# Changing a nanobody against a DUF6096 family protein

The target was a DUF6096 family protein from uncultured Cellulosilyticum sp.: MLYRTLTIGGKDYKLRLTTKHTVELEKKLGGNPVNGLMNMRNGALPSATYVSTCLHACLQPLNKNISMDKVYDLMDQAAEEGKGTLELIDVLSDVFQDCGLIPKDDPNEDAEEEEDGEEGNQEAE

The starting binder was this nanobody, numbered sequentially along its chain: QVQLQESGGGLVQAGGSLRLSCAASGSITSSTLAGWYRQAPGKQREFVAISHRNIIFYAGSVKGRFTISRDNAKNTVYLQMNSLEPEDTAVYYCNVIINYERYWGQGTQVTVSA

Predicted starting complex, target first:
């Protein structure tokens, strides 16, 4: 089962986006989740509303009954550990790539992550 | 405290290509938001391209012709510019956000002759 891991407070949270939760996320955001990052064109950082909504959706498939309030708490803990908005978007973009919202090929980066490897086995840890 | 140095600009005929480089004195990671902006004489600075890990946006006027890329091991961001048009003439600026601080380069001139 393909998933990404986000470690907060010493606990590992498994992130995956299923078709059901992708559709629900798109409805909440009013379109493709990648388009919700359009403010970055002006150098603006993604909003907490956007990040929390995406993170909440990615937590649903492999973690039972994660509420939005829990997501807010997790984001506060992540920030205390040096994982702000851009660091959280880092892992979310991997999830978006895994589920096909972002193309897998990155022509300018071969070594940063396992972006050019086995699709189902890039991230187990 | 991070310094950005653009290079690779110059004069080129319409239809030609240039590759811009932006070397950072600090570390660039996948979490670094990196981008290119440009300012033509008498106009406001405008967005050209940005990159953050797997997320890339282009201005509509350059989509399909320009490609942003990066080499994090070399702390460098690139802009490959193909099929250049006179309307692409501008000073091109690199921009990065590192540790939630925004840094700009001094710019490199690109001039596209008809």
């Amino acid at each position: 089962m393909l998933y990404r891991t986000l470690t907060i407070g010493g606990k590992d949270y498994k992130l995956r986006l299923t078709t059901k939760h992708t559709v629900e996320l798109e409805k909440k955001l009013g379109g493709n989740p990648v388009n919700g990052l359009m403010n970055m064109r002006n150098g603006a950082l993604p909003s907490a509303t956007y990040v929390s909504t995406c993170l909440h959706a990615c937590l649903q498939p492999l973690n039972k009954n994660i509420s939005m309030d829990k997501v807010y708490d997790l984001m506060d803990q992540a920030a205390e550990e040096g994982k702000g908005t851009l660091e959280l978007i880092d892992v979310l973009s991997d999830v978006f790539q895994d589920c096909g919202l972002i193309p897998k090929d990155d022509p300018n980066e071969d070594a940063e992550e396992e972006e050019d490897g086995e699709e189902g086995n890039q991230e187990a840890e | 405290q991070v310094q950005l140095q653009e290079s690779g600009g110059g004069l080129v005929q319409a239809g030609g290509s240039l590759r811009l480089s932006c070397a950072a004195s600090g570390s660039i990671t996948s979490s670094t938001l990196a981008g290119w902006y440009r300012q033509a004489p008498g106009k406001q600075r405008e967005f050209v391209a940005i990159s953050h890990r797997n997320i890339i946006f282009y201005a509509g006027s350059v989509k399909g012709r320009f490609t942003i890329s990066r080499d994090n091991a070399k702390n460098t961001v690139y802009l490959q510019m193909n099929s250049l048009e006179p309307e692409d003439t501008a000073v091109y600026y690199c921009n990065v956000i590192i540790n939630y601080e925004r840094y700009w380069g001094q710019g490199t001139q690109v001039t596209v002759s008809a």

All structures and binding outcomes here were computed rather than measured.

## CDR1, CDR2 and the target's aspartates

The first round changed the binder's R53→Y in CDR2, a large predicted loss against the starting design. Arginine had formed salt bridges with the target's D90 and D94, and with tyrosine the binder could not be placed reliably. A bulky, uncharged ring may have been a poor fit for this acidic patch.

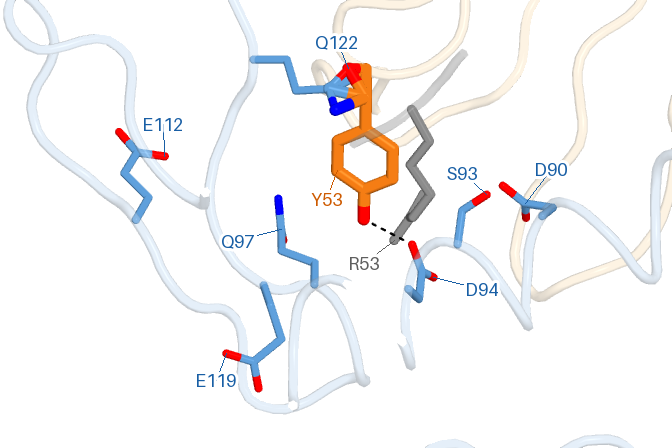
R53→Y near the target's D90 and D94, with the old side chain gray, the new one orange and target residues blue. In every panel, a dashed line is a polar contact in that particular model; the description keeps to bonds found in a majority of the models.

Next came S31→T in CDR1 with R53→H, and the pair ranked higher. T31 traded serine's hydrogen bond to the target's D90 for close contact with E87 and D90. H53 hydrogen-bonded to both aspartates, so salt bridges were evidently not essential. The binder moved, and its N54 gained a bond to the backbone of target S93. Neither change could be credited alone, and both entered the parent, the best design so far.

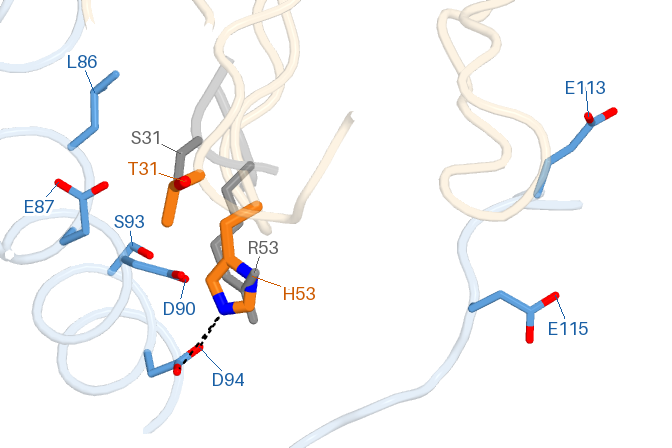
S31→T and R53→H with the target's E87, D90 and D94.

S30→T, also in CDR1, ranked level with the parent. Threonine kept serine's hydroxyl and its hydrogen bond to the target's D90, and the extra methyl apparently added little. S30 stayed.

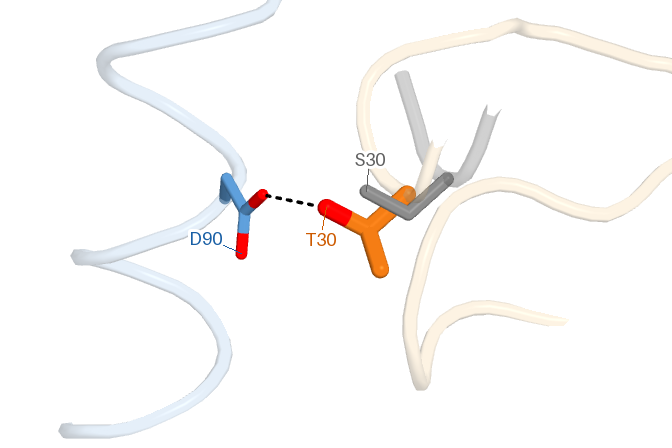
S30→T beside the target's D90.

Combining H52→F and H53→R in CDR2 was far inferior by the score. F52 touched the target's M40, L86, I89 and D90, but could not make histidine's hydrogen bond to the L86 backbone. R53 restored the salt bridges, while the binder shifted and its N54 lost a bond to target D94. The missing hydrogen bonds may have outweighed the added contact, and both histidines stayed.

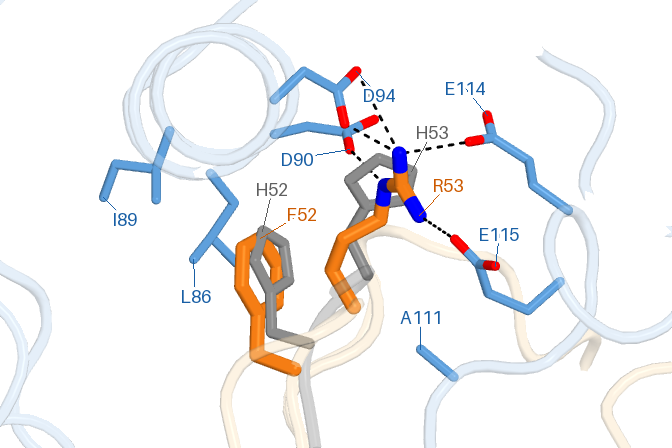
H52→F and H53→R with the target's L86, I89, D90 and D94.

## Around the target's M40 and L86

I50→Q in CDR2 brought a large predicted loss. Isoleucine had rested against the target's M40 and R41. Glutamine kept the R41 contact and hydrogen-bonded to the backbone of M40 and G43, and the repositioned binder reached target N42 through framework Y37. These new bonds probably did not repay the cost of putting a polar amide where a nonpolar side chain had covered methionine.

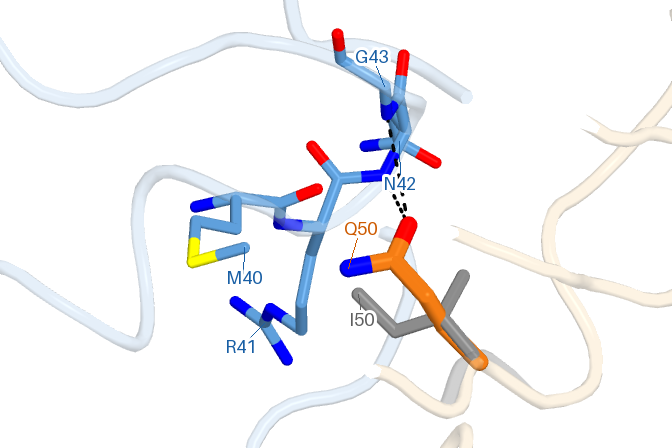
I50→Q by the target's M40, R41 and G43, with the old binder laid onto the new pose.

The following round paired L33→M in CDR1 with Y100→V in CDR3. It ranked far lower, with no dependable model of the complex. L33 had touched the target's M40, while Y100 had lain against L45, G84, L86 and E87 and hydrogen-bonded to E87 and the backbone of T85 and L86. Valine has neither that reach nor a hydroxyl, making it the likelier cause, though M33 could have contributed.

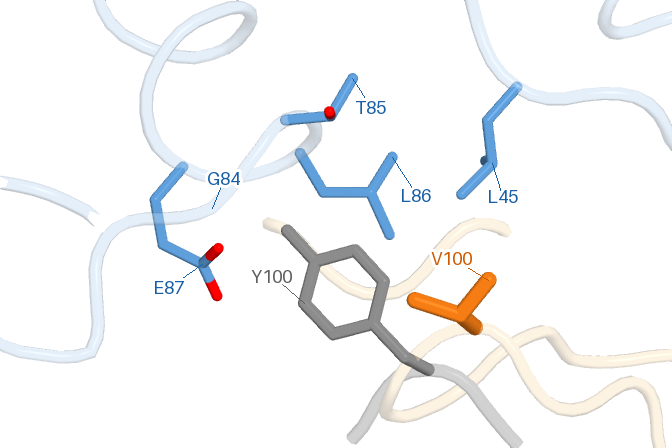
Y100→V near the target's L45, T85, L86 and E87, with the variant laid onto the parent's pose.

With T31→V and I50→L, the predicted outcome was about unchanged. V31 gave up threonine's contacts with the target's E87 and D90, and L50 kept M40 but lost R41. As the binder resettled, its H52 gained a hydrogen bond to D90 while S30 and H53 lost theirs. Opposing effects may have cancelled, and the pair was not kept.

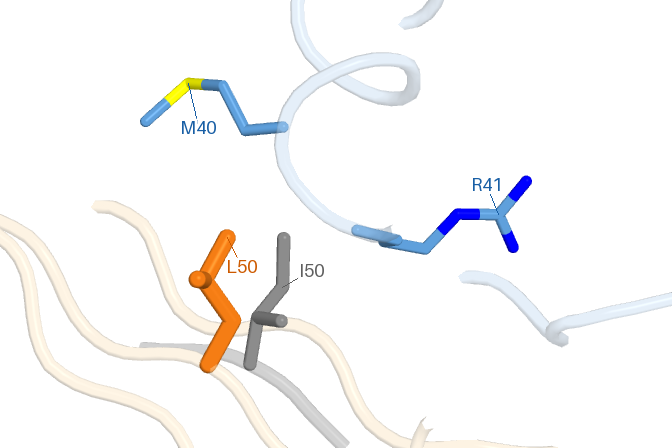
I50→L beside the target's M40 and R41.

I56→E in CDR2 was a large predicted loss. Isoleucine had touched the target's D106, at the start of a very acidic tail, and the variant had no trustworthy placement. Repulsion between like charges was a plausible reason.

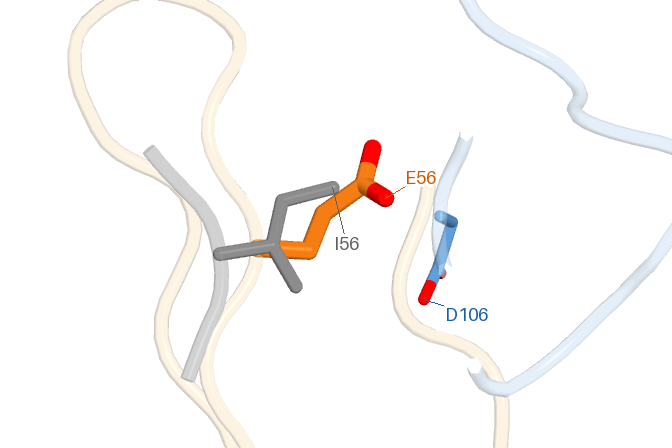
I56→E near the target's D106, with the variant laid onto the parent's pose.

Changing F57→Y in CDR2 along with Y100→S proved far inferior by the score. F57 had nestled among the target's V34, L37, M38 and R41, a largely nonpolar site that might resist a hydroxyl. Serine was probably too short to replace Y100's contacts around L86. The binding arrangement became uncertain, and either change could have been responsible.

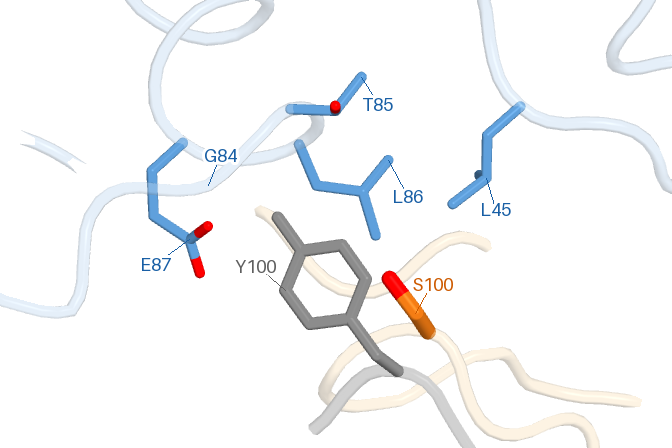
Y100→S near the target's L45, T85, L86 and E87, with the variant laid onto the parent's pose.

I97→M in CDR3 gave a predicted gain. Isoleucine had only grazed the target's L45 and L86, whereas methionine settled against both, and the binder's H52 picked up contact with target M40. The longer, flexible side chain seemed to fill a nonpolar gap. M97 was carried forward.

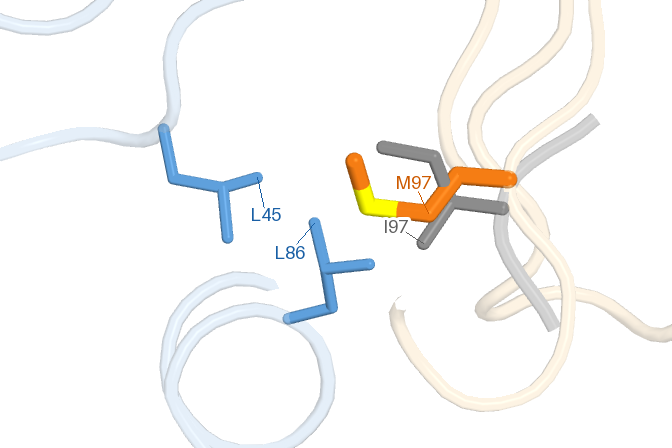
I97→M with the target's L45 and L86.

T31→V, now on its own, was superior by the score and joined the parent. Threonine had touched the target's E87 and D90, but valine made no lasting contact. The binder's I55 gained contact with target M40, while S30 lost its hydrogen bond to D90 and H52 its bond to the L86 backbone. These contacts did not readily explain the gain. The earlier pairing with L50 may have masked it, although that design also lacked M97.

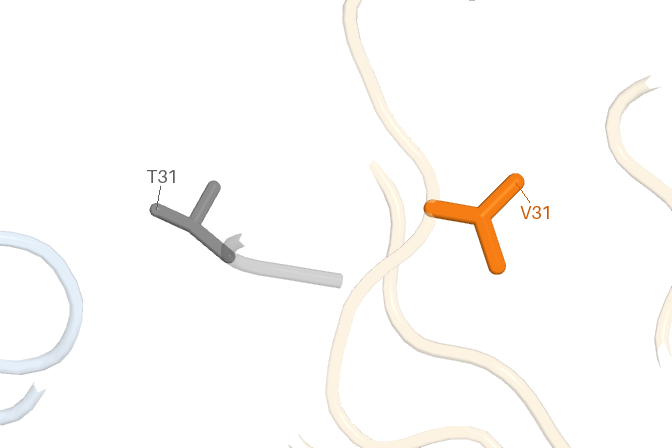
T31→V, with the old binder laid onto the new pose and no target residue close enough to be drawn.

L33→F in CDR1 ranked far lower. Leucine had touched both M40 and L86 on the target, and phenylalanine kept only M40. The binder shifted, restoring H52's bond to the L86 backbone but taking I55 away from M40. The ring was probably too bulky for the space.

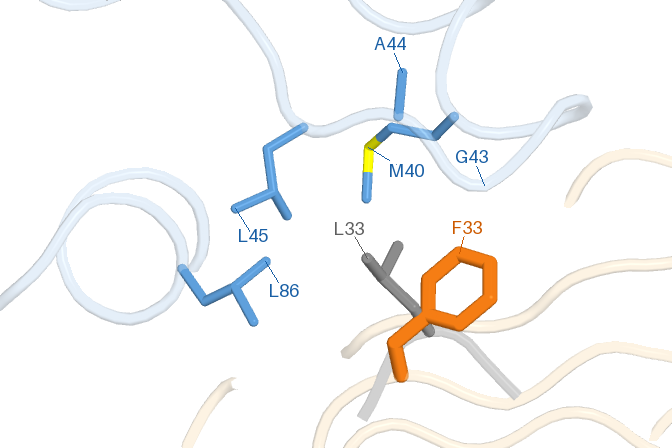
L33→F with the target's M40, L45 and L86.

## CDR2 along the target's helices

H53→N was a predicted loss. Histidine had lain against the target's D90 and D94, hydrogen-bonding to D94. Asparagine bonded to S93, D94 and the D90 backbone, but covered less of D94, and the binder's I55 left target M40. Even renewed contacts from H52 and M97 to target L86 did not compensate, suggesting that histidine's shape mattered as well as its polarity.

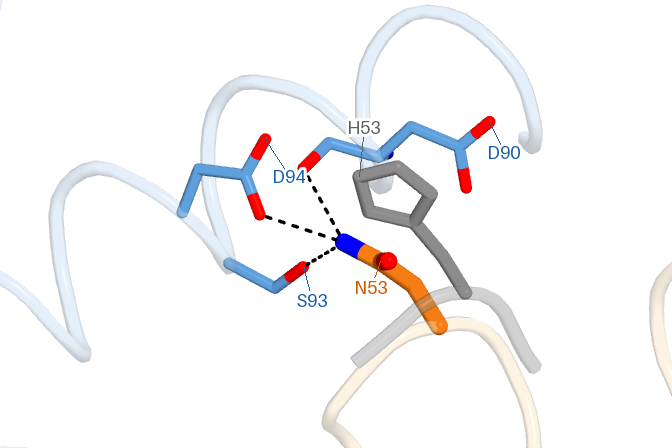
H53→N with the target's D90, S93 and D94.

Next door, N54→H was inferior by the score. Asparagine had hydrogen-bonded to the target's D94 and to both the side chain and backbone of S93. Histidine bonded to D94 and Q97 instead, and the binder moved, loosening H53's contact with D94. The compact amide appeared better suited to holding S93.

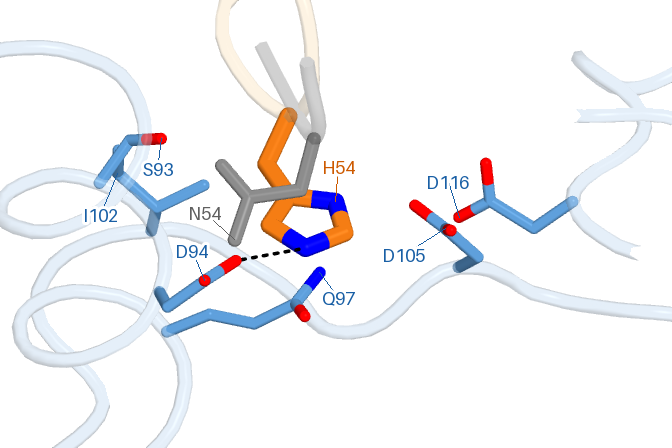
N54→H with the target's S93, D94 and Q97.

H52→F with H53→R, tried again on the newer parent, ranked lower. F52 added contact with the target's I89 but lost the hydrogen bond that H52 now made to D90. R53 formed salt bridges with D90 and D94, and the binder adopted a different pose. Again the salt bridges did not carry the pair, though the two changes could not be judged separately.

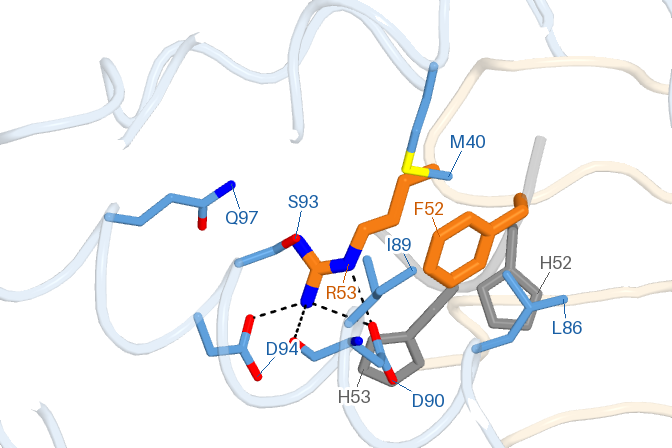
H52→F and H53→R with the target's M40, L86, I89, D90 and D94.

I50→V together with F57→Y produced a large predicted loss, and no reliable complex emerged. Valine shortened a side chain that had reached the target's M40 and R41, while tyrosine added a hydroxyl near V34, L37 and M38. Both designs containing Y57 fared badly, but each carried another change.

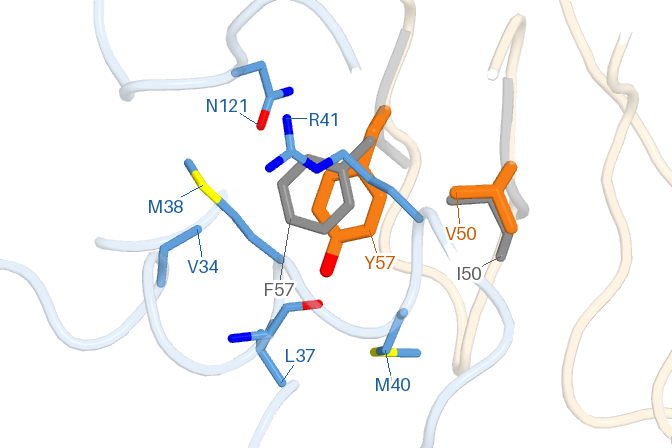
I50→V and F57→Y near the target's V34, L37, M38, M40 and R41, with the variant laid onto the parent's pose.

## The whole interface

The best design carried S31→V, R53→H and I97→M. It ranked far higher than the start and had a confidently predicted interface.

Its sequence was: QVQLQESGGGLVQAGGSLRLSCAASGSITSVTLAGWYRQAPGKQREFVAISHHNIIFYAGSVKGRFTISRDNAKNTVYLQMNSLEPEDTAVYYCNVMINYERYWGQGTQVTVSA

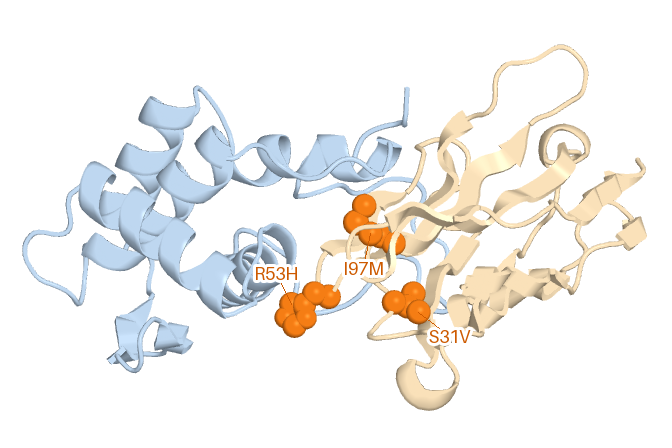
The final complex, with the target pale blue, the binder pale orange and the side chains that differ from the start as orange spheres.

The predictions favored well-fitted nonpolar side chains over the target's hydrophobic surface. The binder's L33, I50 and I55 gathered around target M40, F57 covered V34, L37 and M38, and the longer M97 reached L45. Y100 combined a broad ring with hydrogen bonds around target T85 to E87, while framework Y37 and F47 held target R41.

Along the target's D90, S93 and D94, the favored binder residues were moderately sized hydrogen-bonding ones: H52, H53 and N54. Valine was preferred to threonine at binder position 31, despite making no steady contact.

The predictions argued against large aromatics at binder positions 33 and 53, glutamine at 50, an acid at 56, and swapping in asparagine at 53 or histidine at 54. Shrinking Y100 or introducing F52 or Y57 also looked unfavorable, though these were tested only in pairs. Above all, they favored preserving the close fit around the target's M40 and L86 over simply adding hydrogen bonds or salt bridges.